# Fitting a helical minibinder to a charged surface

How can a small protein grip a surface where exposed greasy side chains lie among acids and arginines? It must cover the nonpolar patches while offering partners to the polar groups it pulls away from water. Here that surface belongs to a UPF0231 family protein from Parashewanella spongiae, and the binder has 69 residues.

Target sequence: MPFFITCNLKPFKDKILQNNIFYRVVKMDYEFRNNSLEDSVVALFSMEHQAVGRWFTEEIAKDKDKLSTILSVIEHISKDGVTEKKIIGKSITLELSYERVLVYENCIQYDNDYLLEEDMNLYDEESIASCGLEDFRDAMLSYQEFIFSL

Starting binder: MSKEERKEILEKILEILIPPLKEVLKIKKEIKRKYPQEESQPINEILYKMKLELHKQINKVKKKLEELQ

Co-folded model of the target and the binder:
């Protein structure tokens, strides 16, 4: 009975990414800013990768140990090519694989199985993004350099 | 409160929560179109937090509706 509903549908996360706002082939472009008076850091990524910027800002901030741990996971995945890792944060989830990095708000996990098309318009480019693993590693290394220079 | 009354109230709450979320997303889209990201950053933070909270409340309501099934 339940299987009639879900046949041949793409995963919800892939459907969001295939929306025109997520399918541009664009180099990741980013800027990191420090507000020393408020002891805060903001990562600003270009339009298609704004969710990556949110992940840095909300889930890493200045946590150097967490940053180093995730870089180690990326190196392991790069070497073996098959390991996948899901890192669930307070608000944003990171999925790491050799083929891609996927970043999405945790609320998307709840809607995953049976989402109607009209619910797609409740999300935007800050809700989900994807990029290559090497591009993500470069951003992580750039962020690490920035945080260590403070 | 009956199961049916509880379901009806939860559905009404969901109908209250979704339009503000759509309005937040509309405002975010307009600001992104009009201003550089750096210039609008303080307003973007407010809108992001509003979006996040509205989604949390919507998910709570959806979970309670599932529990009634």
């Amino acid at each position: 009975m339940p299987f009639f509903i879900t046949c041949n549908l793409k995963p919800f996360k892939d459907k969001i990414l295939q929306n025109n706002i997520f399918y541009r082939v664009v180099k990741m472009d980013y800027e990191f800013r420090n507000n020393s008076l408020e002891d805060s850091v903001v990562a600003l990524f270009s339009m298609e990768h704004q969710a990556v910027g949110r992940w840095f800002t909300e889930e890493i901030a200045k946590d150097k140990d967490k940053l180093s741990t995730i870089l180690s996971v990326i190196e392991h995945i790069s070497k073996d090519g098959v390991t996948e890792k899901k890192i669930i944060g307070k608000s944003i989830t990171l999925e790491l694989s050799y083929e891609r990095v996927l970043v999405y708000e945790n609320c998307i996990q709840y809607d995953n199985d049976y989402l109607l098309e009209e619910d797609m318009n409740l999300y935007d480019e800050e809700s989900i993004a994807s990029c290559g693993l090497e591009d993500f590693r470069d951003a992580m290394l750039s962020y690490q350099e920035f945080i260590f220079s403070l | 409160m009956s199961k049916e009354e509880r379901k009806e109230i939860l559905e009404k709450i969901l109908e209250i929560l979704i339009p503000p979320l759509k309005e937040v997303l509309k405002i975010k889209k307009e600001i992104k179109r009009k201003y550089p990201q750096e210039e609008s950053q303080p307003i973007n933070e407010i809108l992001y937090k509003m979006k996040l909270e509205l989604h949390k409340q919507i998910n709570k309501v959806k979970k309670k509706l599932e529990e009634l099934q």

All structures and binding outcomes below are computed, and none comes from a measurement. Each round makes substitutions in the binder and compares the result with the working design, the best so far.

## The acidic loop and its surroundings

Round 1. Does changing Leu25 to Lys and Lys32 to Glu damage binding?

Prediction: It does, severely. Leu25, in the first helix, lies against the target's Leu122 and Asp124, while Lys32 hydrogen-bonds to its Gln50 and pairs with its Glu125. The variant cannot be placed reliably. Charging a greasy contact and facing acid with acid could each be costly.

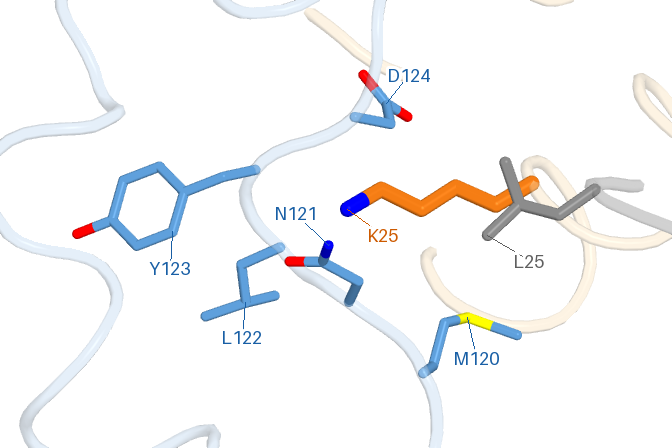
Leu25 to Lys near target Leu122 and Asp124, with the old side chain gray, the new one orange and target residues blue. The close-ups each come from a single predicted structure, whose polar contacts are dashed; the text goes by what most predictions agree on, which may be fewer bonds.

Round 2. Would Lys32 to Asn with Tyr48 to His give the target a stronger partner?

Prediction: No, a weaker one. Asn32 loses the salt bridge and only grazes the target's Met47 and Gln50. On the second helix, Tyr48 covers the target's Arg54 and Glu58, whereas the smaller His48 keeps Arg54 and hydrogen-bonds to Glu126. That bond apparently cannot offset the losses.

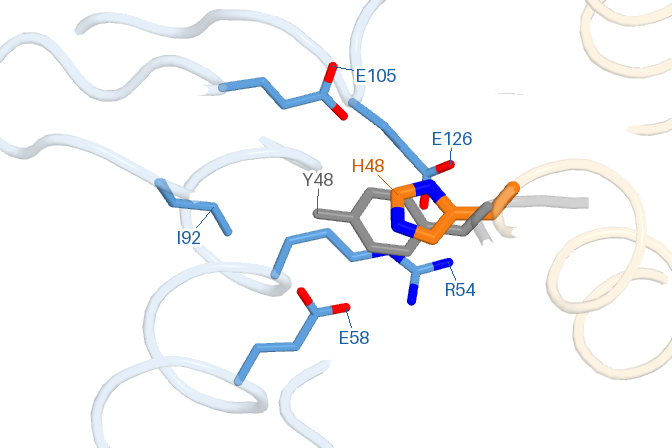
Tyr48 to His among target Arg54, Glu58 and Glu126.

Round 3. Suppose Lys28 becomes Glu and Gln37 becomes Arg. Does binding drop?

Prediction: Yes, steeply, and no dependable pose emerges. Lys28 forms salt bridges with the target's Asp124 and Glu126, which would probably repel a glutamate. Gln37's fit against target Leu44 and the Phe45 backbone is also at stake, so the blame cannot be divided.

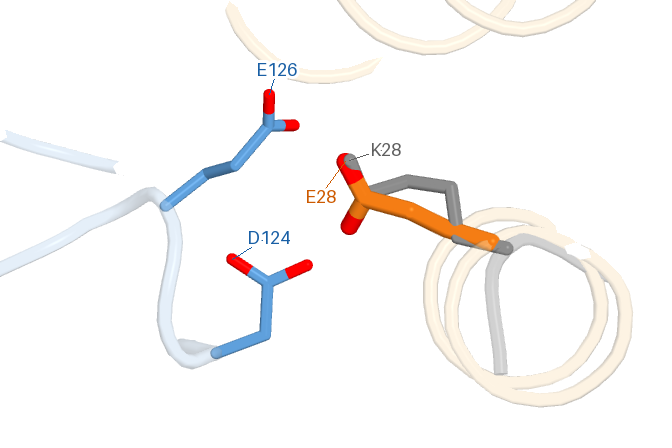
Lys28 to Glu beside target Asp124 and Glu126, with the variant laid onto the earlier pose.

## The middle of the second helix

Round 4. Is Leu52 to Phe with His55 to Met affinity-enhancing, affinity-reducing or neutral?

Prediction: Neutral. Phe52 touches the target's Ser91, as leucine does. His55 nestles against target Cys107, Leu122 and Tyr123 and hydrogen-bonds to the Leu122 backbone; Met55 gives up that bond and meets Asn112 and Leu122. The binder shifts, and fresh contacts with the target's Leu116 and Met120 may compensate. The working design stays unchanged.

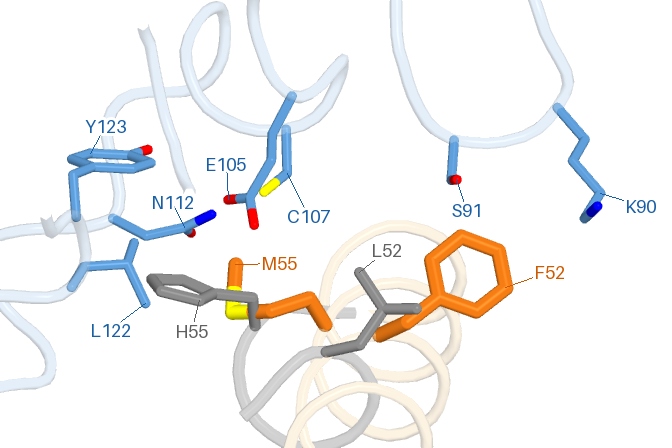
His55 to Met and Leu52 to Phe near target Ser91, Cys107, Asn112 and Leu122.

Round 5. What is the binding verdict on Leu52 to Met with Glu66 to Lys?

Prediction: No real change, and neither is kept. Position 52 trades the target's Ser91 for Glu105, and position 66 loses only a glancing touch on target Tyr110. Position 52 seems to tolerate several nonpolar shapes.

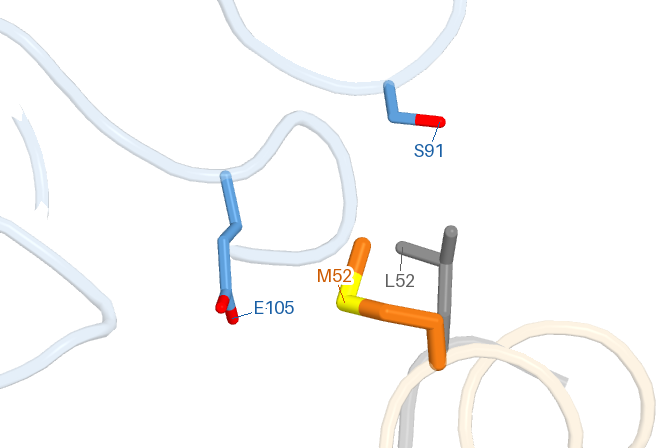
Leu52 to Met near target Ser91 and Glu105.

## Contacts along both helices

Round 6. Do Leu25 to Met and Glu45 to Ser harm binding?

Prediction: They do; binding suffers. Met25 keeps the target's Leu122 but leaves Asp124. Ser45 replaces a salt bridge to target Arg54 with a hydrogen bond, and His55 loses its backbone bond. These losses may outweigh the relief of removing an acid near target Glu58.

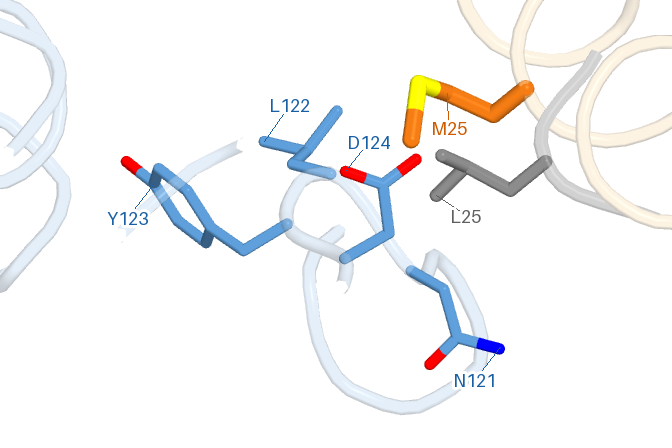
Leu25 to Met beside target Leu122 and Asp124.

Round 7. Does Gln41 to Asn with Glu45 to Ser make a stronger partner?

Prediction: No, a far weaker one. Gln41 brushes the target's Val42 and Leu44, and Glu45 pairs with its Arg54, but neither shorter replacement holds a lasting contact. Binder Lys32 also lets go of target Glu125, and Gln37 of Leu44, suggesting that this whole end loosens.

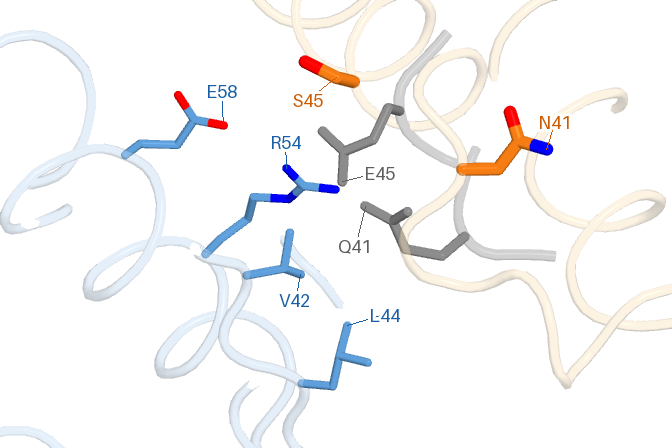
Glu45 to Ser and Gln41 to Asn near target Val42, Leu44 and Arg54.

Round 8. If Lys22 becomes His and Tyr48 becomes Glu, does binding fall?

Prediction: Yes, it falls. His22 still rests on the target's Leu122, but the binder adopts a different pose. The ring covering target Arg54 and Glu58 is gone, and Glu48 lands near target Glu105, where like charges probably repel.

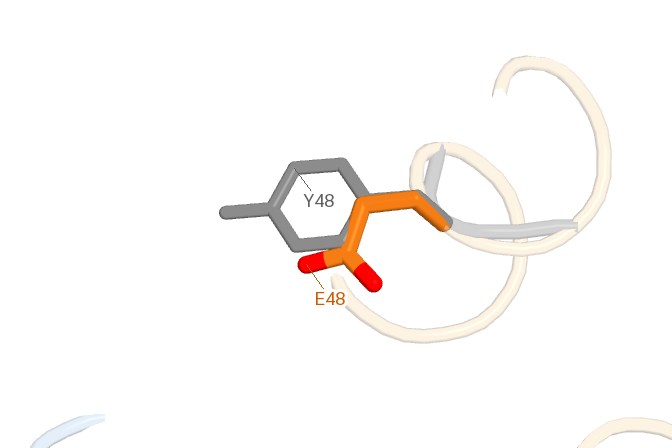
Tyr48 to Glu, with the old binder laid onto the new pose and no target residue close enough to draw.

Round 9. Does Tyr48 to Phe with Lys49 to Glu enhance affinity, reduce it or leave it alone?

Prediction: It reduces affinity sharply, leaving no trustworthy pose. Phenylalanine removes the hydroxyl from the ring lying on target Arg54 and Glu58. Lys49 has no stable target contact, but reversing its charge might matter near so many acids. The old contacts do not settle the cause.

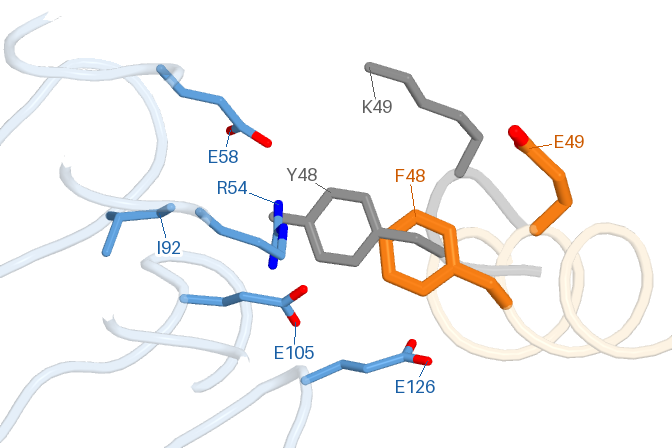
Tyr48 to Phe and Lys49 to Glu near target Arg54, Glu58 and Glu105.

Round 10. What is the verdict on Gln37 to Gly with His55 to Arg?

Prediction: Much weaker binding, with the pose unresolved. Glycine removes the side chain touching target Leu44 and can destabilize a helix. Arginine may be too long for histidine's place among target Cys107, Leu122 and Tyr123.

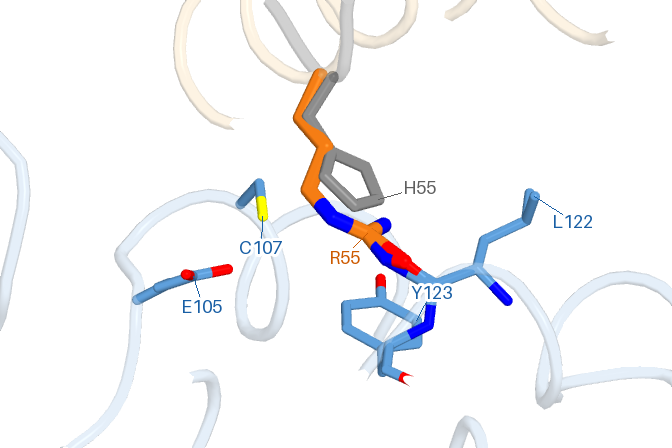
His55 to Arg among target Cys107, Leu122 and Tyr123.

Round 11. Is binding damaged by Leu52 to Arg with His55 to Phe?

Prediction: It is, badly, and no convincing complex forms. Arg52 puts a charge where leucine meets target Ser91, and Phe55 cannot hydrogen-bond to the target's Leu122 backbone. Since Met55 also lacks that bond at no net cost, ring shape or the new charge may matter more.

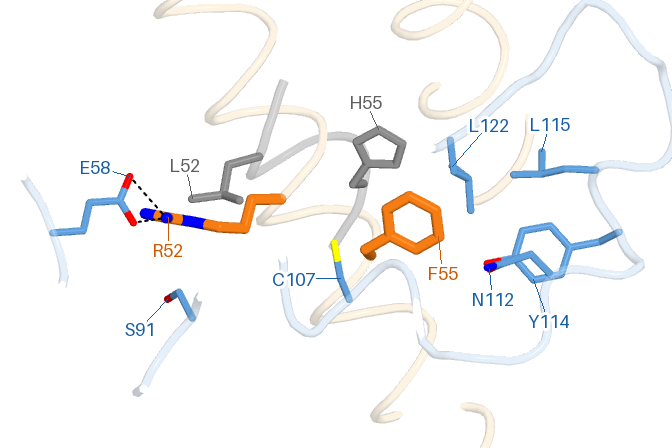
His55 to Phe and Leu52 to Arg near target Ser91, Cys107 and Leu122.

Round 12. Might Lys22 to His with Gln41 to Asn offer the target a stronger partner?

Prediction: No, a weaker one. His22 preserves the contact with target Leu122, while Asn41 falls short of Val42 and Leu44. Binder Gln37 slips off Leu44, as in round 7, and Asn59 leaves target Tyr110. Shortening position 41 may contribute, though it is never tested alone.

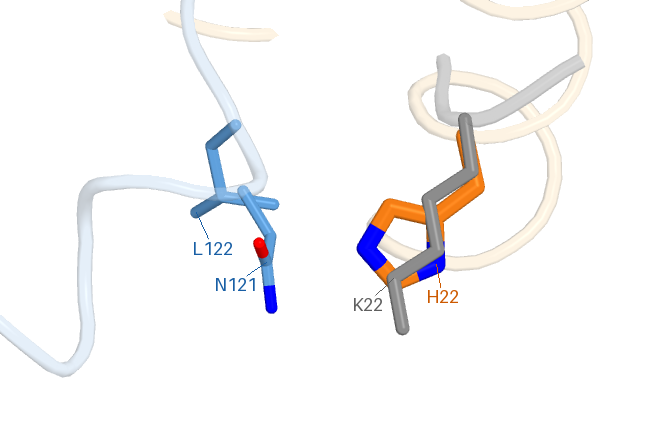
Lys22 to His beside target Asn121 and Leu122.

Round 13. Assume Ile31 becomes Val and Tyr48 becomes Trp. Does binding drop?

Prediction: No, it rises, and both substitutions enter the working design. Trp48 still covers the target's Arg54 and Glu58, and also reaches Ile92 and hydrogen-bonds to Glu105. Binder Lys32 switches from target Glu125 to Glu126. Position 31 has no steady contact either way, so the broad indole ring with its NH donor is the likelier, though unproven, cause.

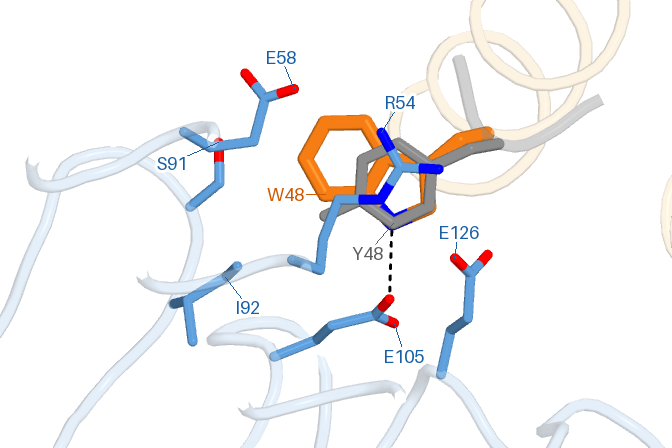
Tyr48 to Trp among target Arg54, Glu58, Ile92 and Glu105.

## The edges of the interface

Round 14. How would you classify Ile18 to Lys with Pro42 to His: enhancing, reducing or neutral?

Prediction: Affinity-enhancing, and both are carried forward. Ile18 only skims the target's Leu122, whereas Lys18 lays its hydrocarbon stem there and forms a salt bridge with Asp119. Pro42 offers no lasting contact, while His42 hydrogen-bonds to the target's Glu38. Either new polar pairing could account for the gain.

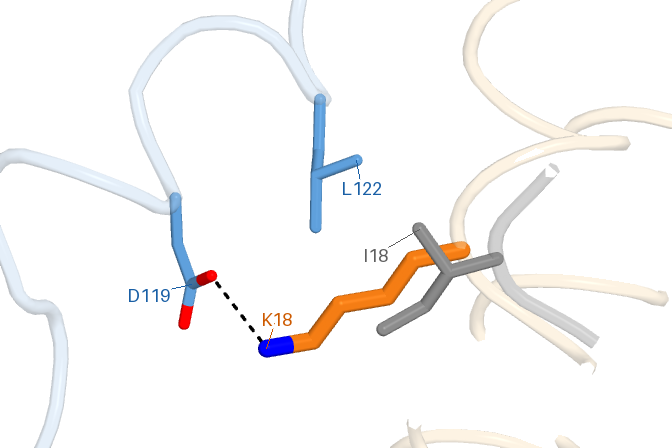
Ile18 to Lys beside target Asp119 and Leu122.

Round 15. What is the verdict on the binder's own Glu38 to Lys, with Glu45 to Ser?

Prediction: Unfavorable, with weaker binding. Binder Glu38 now forms a salt bridge with target Arg33, and lysine sets positive against positive there. Gln37 also loses its hydrogen bond to that arginine. Ser45 turns a faint touch on target Arg54 into a hydrogen bond, apparently too little to compensate.

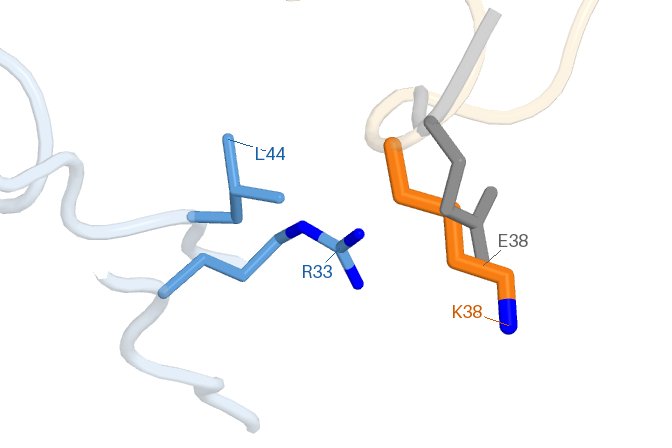
Binder Glu38 to Lys near target Arg33 and Leu44, with the old binder laid onto the new pose.

Round 16. Do Asn59 to Asp and Glu66 to Gln hurt binding?

Prediction: They do. Asn59 sits against the target's Tyr110, while Asp59 only grazes it and Cys107. Position 66 stays clear of the target in both forms, so the likelier problem is a negative charge beside that ring and near target Asp111.

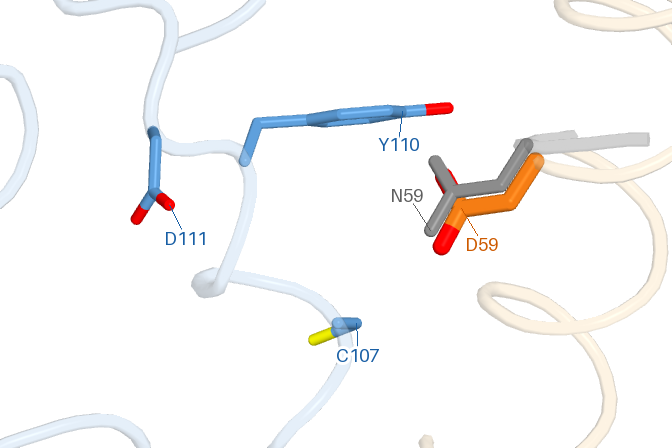
Asn59 to Asp near target Cys107, Tyr110 and Asp111.

Round 17. Would Leu21 to Phe with Glu45 to Tyr make a stronger partner?

Prediction: No, a much weaker one. Phe21 adds target Leu115 to leucine's Leu122 contact. Tyr45 exchanges a light touch on target Arg54 for packing on Thr57 and Glu58, with a hydrogen bond to the latter. But the binder shifts, and Lys18 loses both target Asp119 and Leu122. The bulkier rings seem to win local contacts at the expense of overall fit.

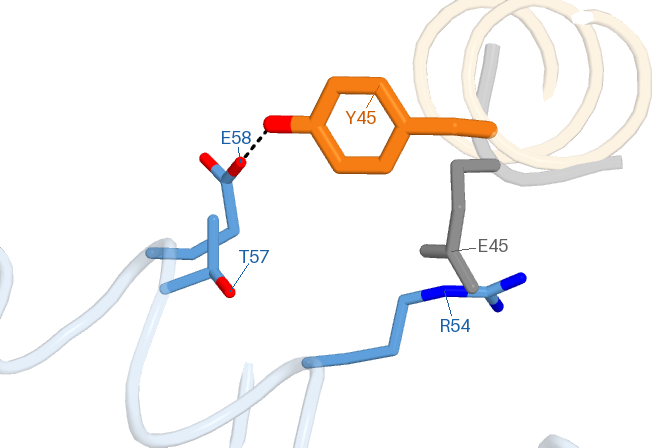
Glu45 to Tyr near target Arg54, Thr57 and Glu58, with the old binder laid onto the new pose.

Round 18. Suppose Leu21 becomes Gln and Lys63 becomes Arg. Does binding decline?

Prediction: Yes, drastically, and the binder finds no reliable position. Gln21 puts a polar amide where leucine covers target Leu122. Arg63 keeps the charge of the lysine lying on target Tyr110, so the lost greasy contact is the more plausible cause.

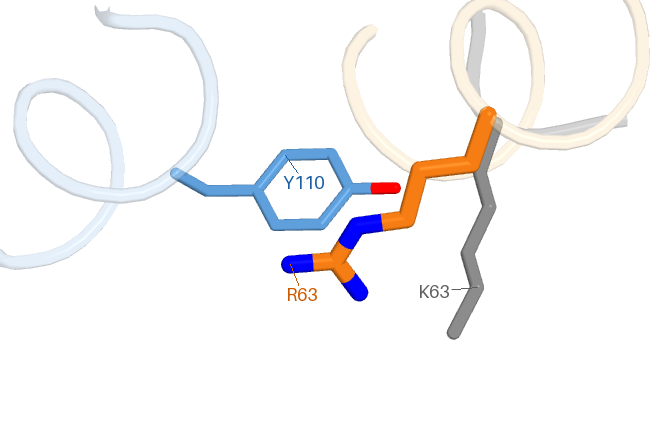
Lys63 to Arg beside target Tyr110, with the variant laid onto the earlier pose.

## What this target wants

The best design comes from round 14 and carries Lys18, Val31, His42 and Trp48. It is predicted to bind far better than the start, with a confidently modelled interface.

Final binder: MSKEERKEILEKILEILKPPLKEVLKIKKEVKRKYPQEESQHINEILWKMKLELHKQINKVKKKLEELQ

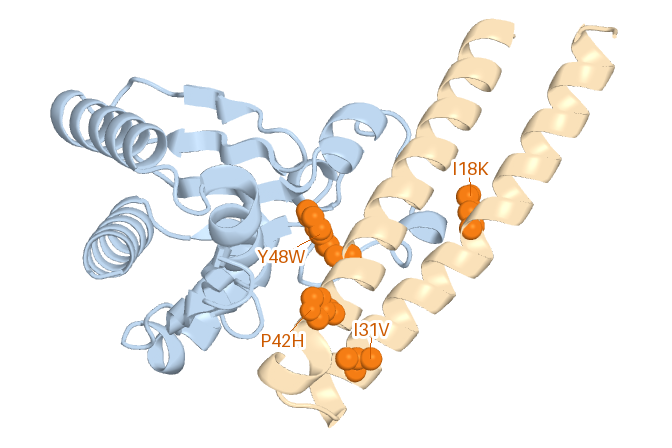
The final complex, with the target pale blue, the binder pale orange and side chains that differ from the start as orange spheres.

Because substitutions come in pairs, each positional lesson is an inference. The predictions favor surrounding the target's Leu122 with binder Leu21, Leu25 and the stems of Lys18 and Lys22. His55 fits there too, though methionine can serve in a shifted pose. Position 48 appears to want a large ring with a hydrogen-bond donor, tryptophan above all, while position 52 accepts several nonpolar side chains.

Around these, the favored design matches charges: binder Lys18 and Lys62 to target Asp119, Lys28 to Asp124 and Glu126, Lys51 to Glu105 and Asp124, and binder Glu38 to target Arg33. Binder Gln37 and Gln41 meet the target's Leu44 and Val42, His42 bonds to its Glu38, and Asn59 and Lys63 rest on its Tyr110.

The predictions argue against polar replacements for binder Leu21 and Leu25, new acids facing the target's acids, lysine facing its Arg33, shorter side chains at binder positions 32, 41 and 45, and bulk that pulls the binder away from its established contacts.